# Changes to a minibinder against an Hcp1 family effector

The target was an Hcp1 family type VI secretion system effector from unclassified Gammaproteobacteria.

Target sequence: MALQIYMKMDGVLGDSKSYQHKGWADVLSWNWGMTSNRRMANDIDGDKTSLNELSIIKSIGVDSASIRLLYAQGKTIPSVELSITPSVGKREVQTKYVYIKMEDVLIKSIVTGGGVDDSFFKEHITLLYNRIRFEYSLDAVSSDDSPDGTVKDLNFGWNIPGNAVWKK

Starting binder: DDWAKRSPPENLIVQFENARRAARRARRAGRDALAEFLENAVKWLKAILVLARDDPLVRRFLERLARE

Predicted structure:
């Protein structure tokens, strides 16, 4: 299954040609996870779980200057969204598949590079957030929860300063 | 940490296992809000893995999981 990834960063205009994501940025990859702190494996500290920063890789584009300005100014971005959708071939499911929303976002790092053999230059951006929520939704023609064993709607989110679940 | 070296299905499986282990730890520690978050993460990751079941690695993993 081929996926398309789009990012909307508040205050930044991207150049995606996707009709459903006008003004978003095209993203090549994303990465997020959770890491257990294991300095004392049999202690309470060994049970701590940290939410990692969210990382993306995108091509350098019209948005790159704006993103760097936000980074240099140290500005908090109210919202950053990722929309991950299946590519062409399933016309009726060309909607949200995975949606990720972050609030009170700071750009932690920008790493840019490229070589003369590259078709496009890329940048690696790492984001910090106060809140993150993952949503999974199939807006396909079937509205049943599991007609083929597939769960239709799920979400999970966390509010770091609140130390609490962040609900949709 | 080395997600860039793993294939996307391998990364999903690792995150599922990490989330499941962390959820059990949070429940044992009485951290109810964290446990709820992690349990929902496990459900979310499983749903994604089911959609990727055409991949042989994912199919074998889901078969092992079903026997638990």
């Amino acid at each position: 299954m081929a996926l398309q990834i789009y990012m909307k960063m508040d205050g930044v205009l991207g150049d995606s040609k996707s009709y459903q994501h006008k003004g978003w940025a095209d993203v090549l990859s994303w990465n997020w996870g959770m890491t257990s702190n294991r300095r004392m494996a049999n202690d309470i500290d060994g049970d701590k779980t940290s939410l990692n920063e969210l990382s993306i890789i995108k091509s350098i584009g019209v948005d790159s200057a704006s993103i760097r300005l936000l980074y240099a100014q140290g500005k908090t971005i109210p919202s950053v969204e990722l929309s991950i959708t299946p590519s062409v071939g399933k016309r009726e499911v060309q909607t949200k598949y995975v949606y990720i929303k972050m609030e009170d976002v700071l750009i932690k790092s920008i790493v840019t590079g490229g070589g003369v053999d590259d078709s496009f230059f890329k940048e690696h951006i790492t984001l910090l957030y106060n809140r993150i929520r993952f949503e999974y939704s199939l807006d396909a023609v079937s509205s049943d929860d599991s007609p083929d064993g597939t769960v239709k709607d799920l979400n999970f989110g966390w509010n770091i300063p609140g130390n609490a679940v962040w609900k949709k | 940490d080395d997600w860039a070296k793993r294939s996307p299905p391998e990364n999903l499986i690792v995150q599922f296992e990490n989330a499941r282990r962390a959820a059990r730890r949070a429940r044992r520690a009485g951290r109810d809000a964290l446990a709820e978050f992690l349990e929902n993460a496990v459900k979310w990751l499983k749903a994604i893995l089911v959609l990727a079941r055409d991949d042989p690695l994912v199919r074998r993993f889901l078969e092992r999981l079903a026997r638990e």

All structures and binding effects described here were predicted by computation, and none was measured experimentally.

## 1. W44R+A47I

Binder W44 and A47, both in helix 2, had no assignable contacts because the starting design lacked a reliable binding pose. The calculation disfavored this mutant. Its placement was also uncertain, leaving the result unexplained.

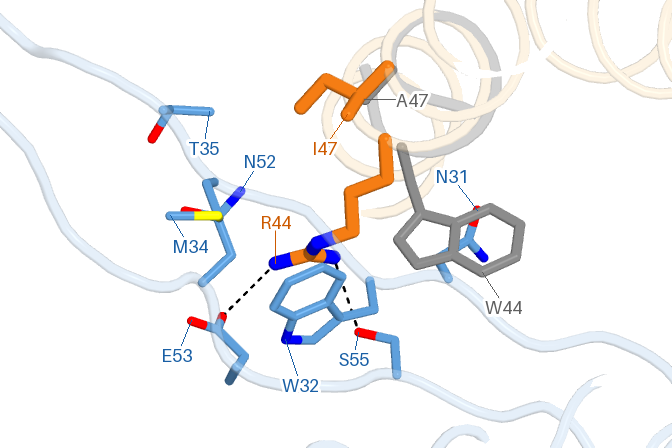
W44R+A47I near target N31, W32 and M34, with the old binder overlaid on the new pose, old side chains gray, new ones orange and target residues blue. In every panel, a dashed line is a polar contact in that particular model; a bond that most other predictions lack is treated as absent in the text.

## 2. R21K+F37N

This mutant exchanged basic residues in helix 1 and replaced a helix 2 aromatic ring with an amide. Neither original had known partners. It was disfavored and gave no dependable pose to interpret.

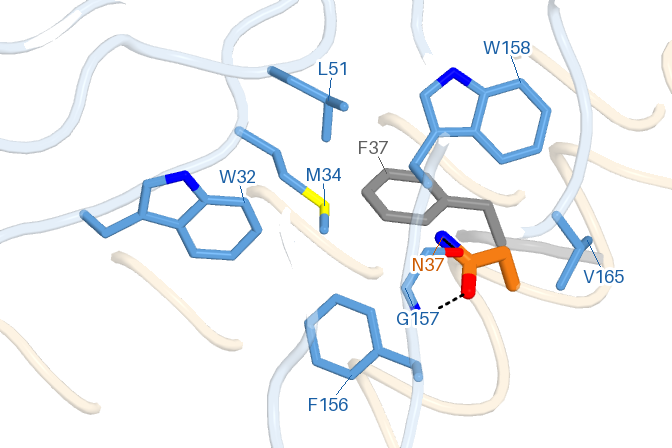
F37N near target W32, F156 and W158.

## 3. R31Y+L34K

Binder R31 lay in the loop between the helices and L34 in helix 2, both without established contacts. The calculation was essentially indifferent to the changes, and the pose stayed unresolved.

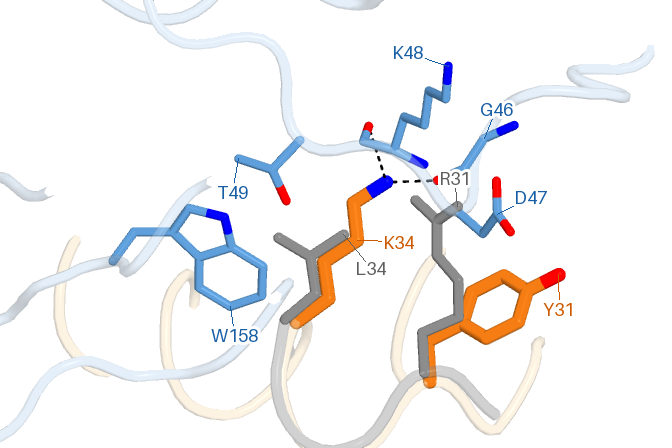
R31Y+L34K near target D47, K48 and W158.

## 4. W3F+K5N

Both changes fell in the binder's N-terminal loop, whose contacts were undefined. The mutant was neither favored nor disfavored. F3 rested against target W30 and N5 found no lasting partner, so the new aromatic contact brought no evident net gain.

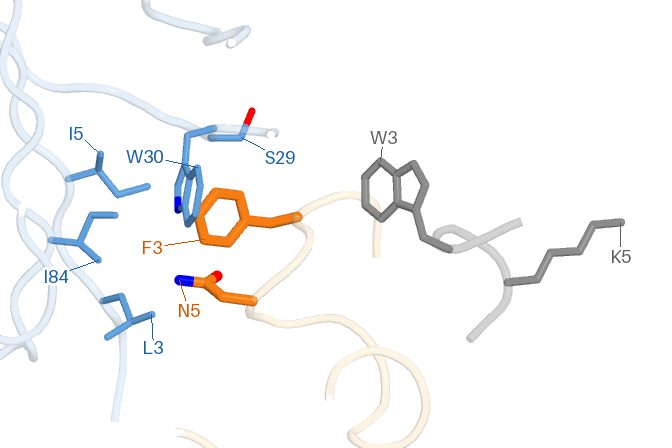
W3F+K5N near target L3, I5 and W30, with the old binder overlaid on the new pose.

## 5. Q15R+N40I

Two binder amides without known partners, Q15 in helix 1 and N40 in helix 2, became basic and hydrophobic, respectively. The pair was disfavored by the calculation, and no trustworthy pose emerged to show why.

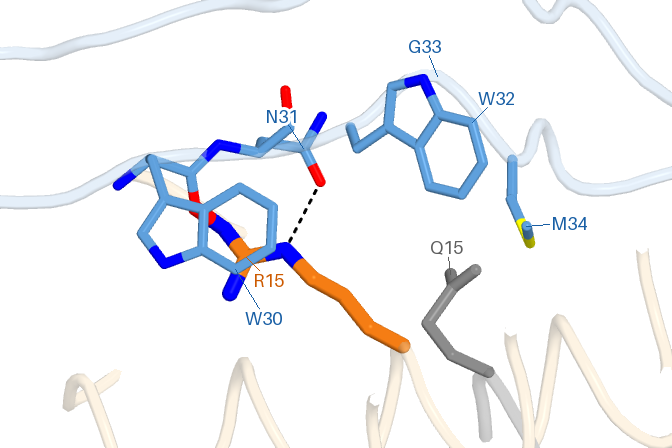
Q15R near target W30, N31 and W32.

## 6. W3S+W44R

This mutant replaced both binder tryptophans, neither yet placed on the target. It was disfavored and remained unplaced. Both mutants carrying W44R had now lost ground, although each included another change.

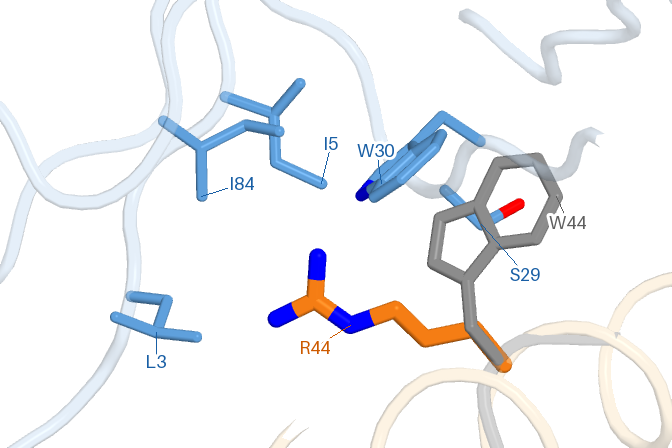
W44R near target L3, I5 and W30, with the old binder overlaid on the new pose.

## 7. R25K+L34D

Binder R25 in helix 1 kept its charge, while L34 became acidic. Neither had defined contacts. The calculation showed no clear preference, and the binding site remained uncertain.

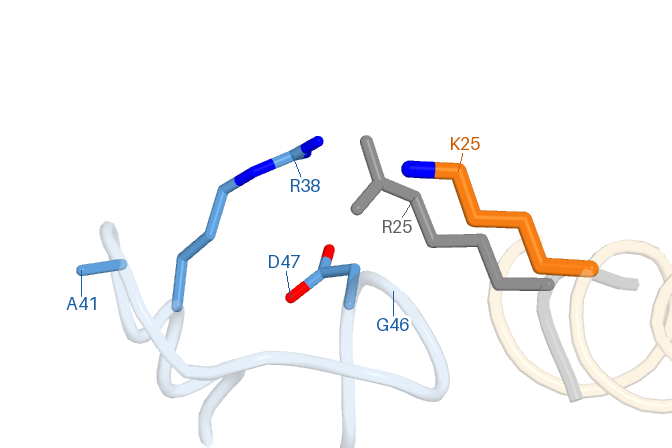
R25K near target R38, G46 and D47.

## 8. L34V+I48F

Two aliphatic helix 2 residues of unknown contacts were resized, one smaller and one larger. The calculation disfavored the combination, again without a credible pose. The starting sequence was still the best design so far.

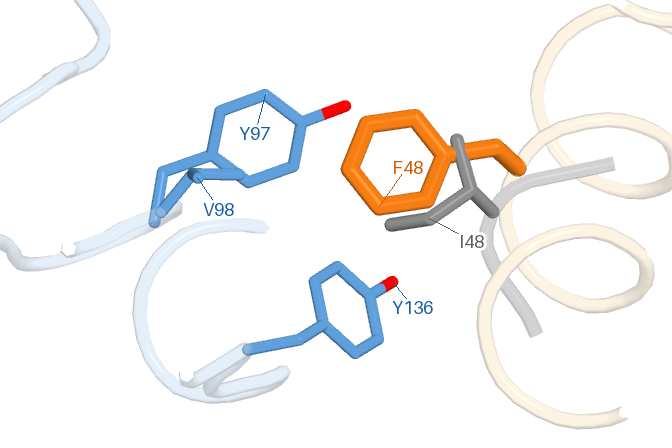
I48F near target Y97, V98 and Y136.

## 9. P8Y+R31Q

Binder P8, early in helix 1, and loop residue R31 had no established partners. Their replacement was strongly favored by the calculation, and both changes were carried forward.

Y8 packed against target L3, I5 and W30 and hydrogen-bonded to W30, while Q31 made no persistent contact. Covering this hydrophobic patch may have helped settle the pose. Removing the rigid proline or the arginine's charge could also have contributed, since the changes were not tested separately.

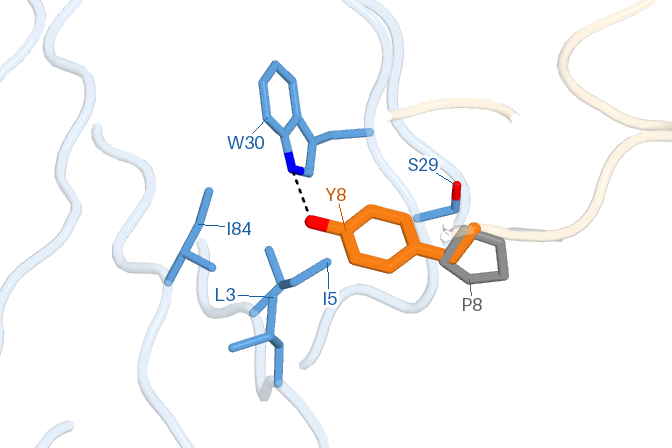
P8Y near target L3, I5 and W30, with the old binder overlaid on the new pose.

## 10. W3T+A22H

In the best design so far, binder W3 lay against target N31, S55, I56 and I57, and A22 in helix 1 grazed target M34. The mutant was disfavored.

The pose shifted and T3 lost steady contact. H22 packed against and hydrogen-bonded to target T49, and binder R25 gained a salt bridge to target D47. These polar gains apparently did not offset the lost packing or the displacement.

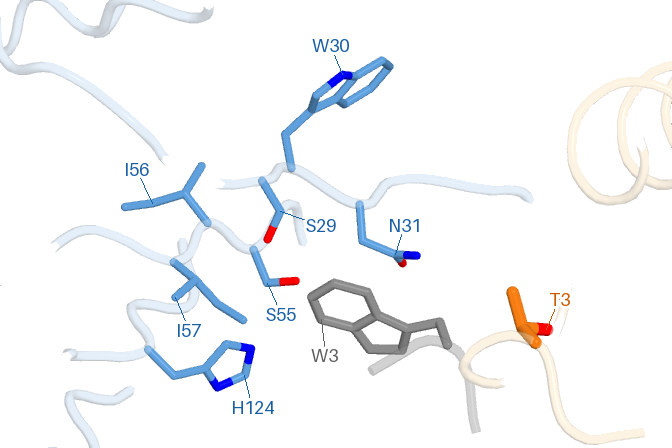
W3T near target N31, S55, I56 and I57.

## 11. Y8L+F37D

Binder Y8 covered target L3, I5 and W30, while F37 packed against target W32, L51, F134, F156, G157 and W158. The calculation strongly disfavored this pair.

No reliable pose survived. Burying a charged aspartate among largely aromatic residues would be costly, making F37D the likelier cause, though it was not isolated.

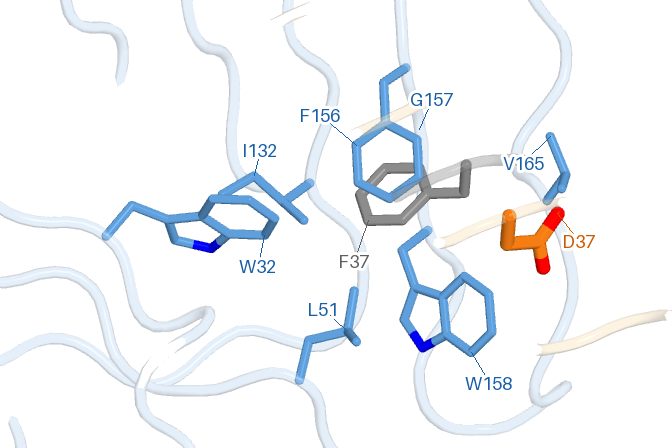
F37D near target W32, L51, F156 and W158.

## 12. W3L+W44Q

Binder W3 contacted target N31 and S55 through I57. Binder W44 packed against target W30, V98, I100, F134, Y136, L154 and F156 and hydrogen-bonded to the E135 backbone. The mutant was disfavored by the calculation.

L3 of the binder had no stable partner, and Q44 retained only target F134, Y136 and F156. In the shifted pose, binder Q15 gained packing and a backbone hydrogen bond with target W32, and binder L51 met target Y97. A polar amide probably filled the hydrophobic site at position 44 poorly.

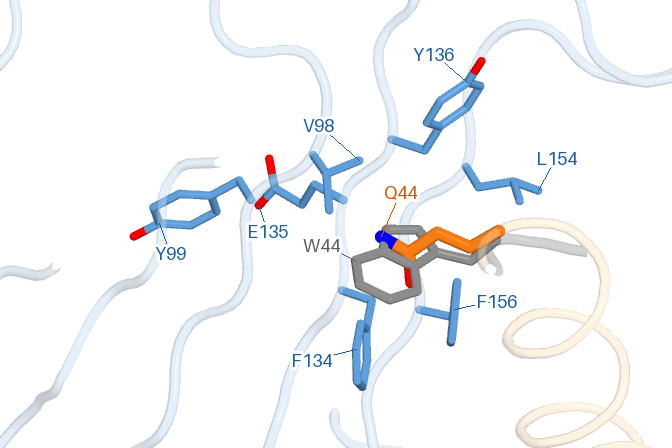
W44Q near target V98, F134, Y136 and F156.

## 13. W44F+A47L

Binder W44 occupied that same hydrophobic site, while A47, a helical turn away, touched only target Y136. The calculation favored these changes, and both were retained.

F44 packed against target V98, I100, F134, E135 and F156 without the tryptophan's hydrogen bond. L47 reached target Y136, V151 and L154. Binder N11 and Q15 gained hydrogen bonds to the backbones of target W30 and W32, respectively, while Q15 lost its bond to target N31. The smaller ring and longer aliphatic chain may together have fitted the surface better.

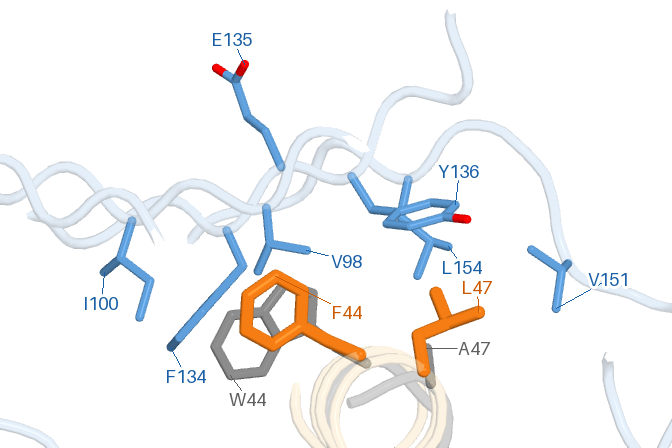
W44F+A47L near target V98, F134, Y136 and L154.

## 14. W3L+Y8L

Binder W3 spanned target S29 through N31 and S55 through I57. Y8 packed against target L3, I5, S29 and W30, with a hydrogen bond to W30. The mutant was neither favored nor disfavored and was not kept.

Binder L3 only brushed target N31 and I57, and L8 contacted target I5 and S29. Binder N11 gained a hydrogen bond to target S29, while binder R53 lost its salt bridge to target D145. Both aromatic residues thus seemed dispensable here, pointing toward F37D and W44Q as the liabilities in mutants 11 and 12.

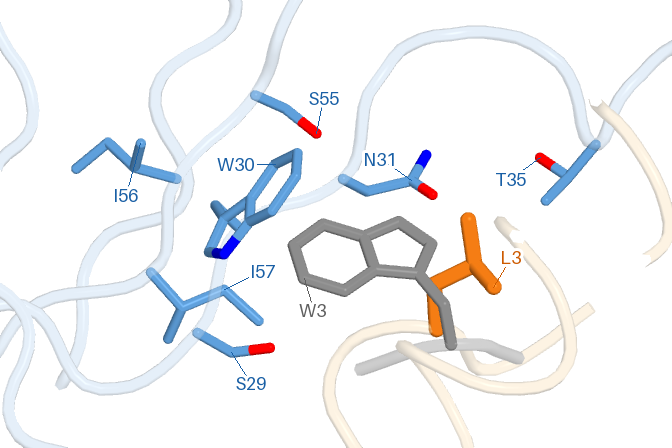
W3L near target W30, N31 and I57.

## 15. A41F+L47F

In helix 2, binder A41 touched target W32 and F156, and L47 touched target Y136, V151 and L154. The calculation registered little difference, so neither change was adopted.

F41 added target W30 and F134 to its partners, F47 contacted target V98, Y136 and L138, and binder F44 reached target W30. The extra aromatic bulk may have rearranged the packing without improving its fit.

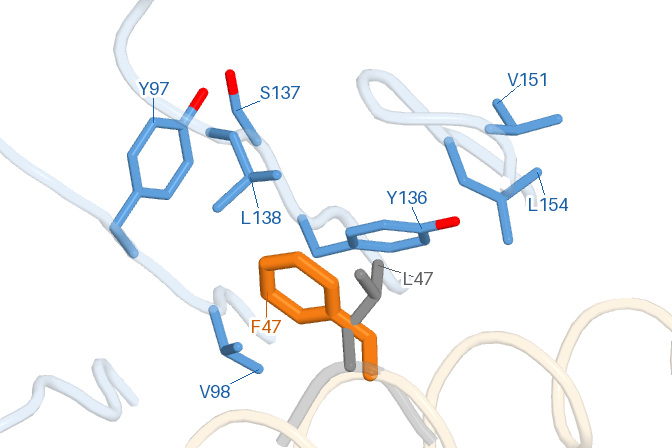
L47F near target V98, Y136 and L138.

## 16. R25Q+D54P

Binder R25 lightly contacted target D45 and D47. D54, in the loop after helix 2, packed against target M1 and hydrogen-bonded to its backbone. The calculation had no real preference, and the best design so far stood.

Q25 had no consistent partner, P54 rested on target A2, and binder R53 lost its salt bridge to target D145. These peripheral polar interactions probably contributed little.

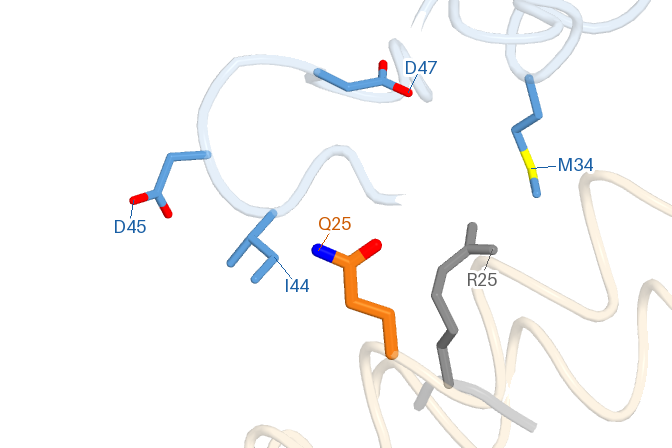
R25Q near target M34, D45 and D47.

## 17. Y8V+A52L

Binder Y8 contacted target L3, I5, S29 and W30, and A52, at the end of helix 2, touched target L3. This mutant was favored by the calculation, and both changes were kept.

V8 touched only target S29, while L52 covered target A2 and L3. Binder N11 lost its backbone hydrogen bond with target W30, binder L45 lost contact with that residue, and the salt bridge from binder R53 to target D145 disappeared. Added hydrophobic packing by L52 may have helped, but the contacts did not fully explain the gain.

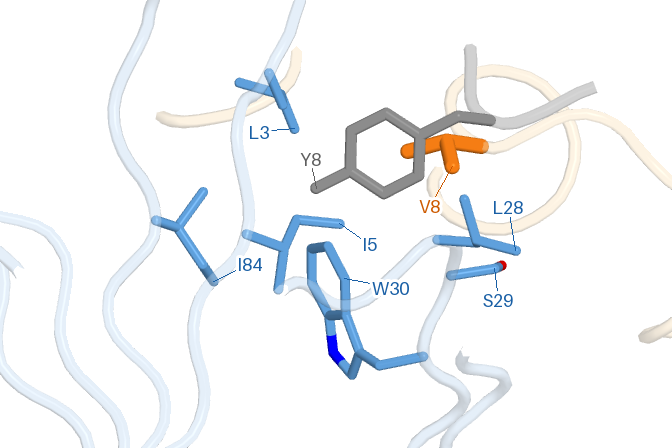
Y8V near target L3, I5, S29 and W30.

## The resulting design and the target's preferences

Mutant 17 was the best overall, carrying P8V+R31Q+W44F+A47L+A52L relative to the start. The calculation favored it strongly over the starting design and modelled its interface with confidence.

Final binder: DDWAKRSVPENLIVQFENARRAARRARRAGQDALAEFLENAVKFLKLILVLLRDDPLVRRFLERLARE

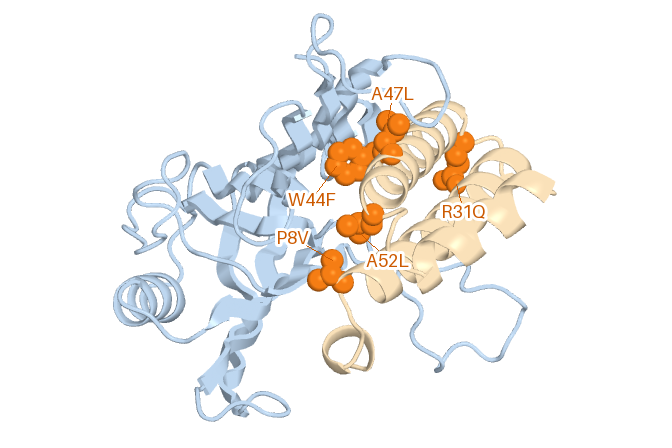
The whole final complex, with the target pale blue, the binder pale orange and side chains differing from the start as orange spheres.

The predictions favored a hydrophobic helix 2 laid across the target's strands. Binder F37 met target W32, F134, F156 and W158, while F44 met target V98, I100, F134, Y136 and F156. Both sites appeared to suit phenylalanine. Leucines at binder positions 47 and 52 extended the packing toward target Y136 and L154 and toward target A2 and L3, respectively, supported by binder I48 and L51.

In helix 1, binder L12 packed against target W30, and Q15 supplied an amide that hydrogen-bonded to the backbone of target W30 and W32. Binder position 8 accommodated tyrosine, leucine or valine, depending on the accompanying change, and W3 seemed replaceable despite its broad contact.

The predictions argued chiefly against charged or polar residues at binder positions 37 and 44, although all such changes were tested in pairs. Added aromatic bulk at positions 41 and 47 offered no predicted advantage, and peripheral salt bridges appeared expendable.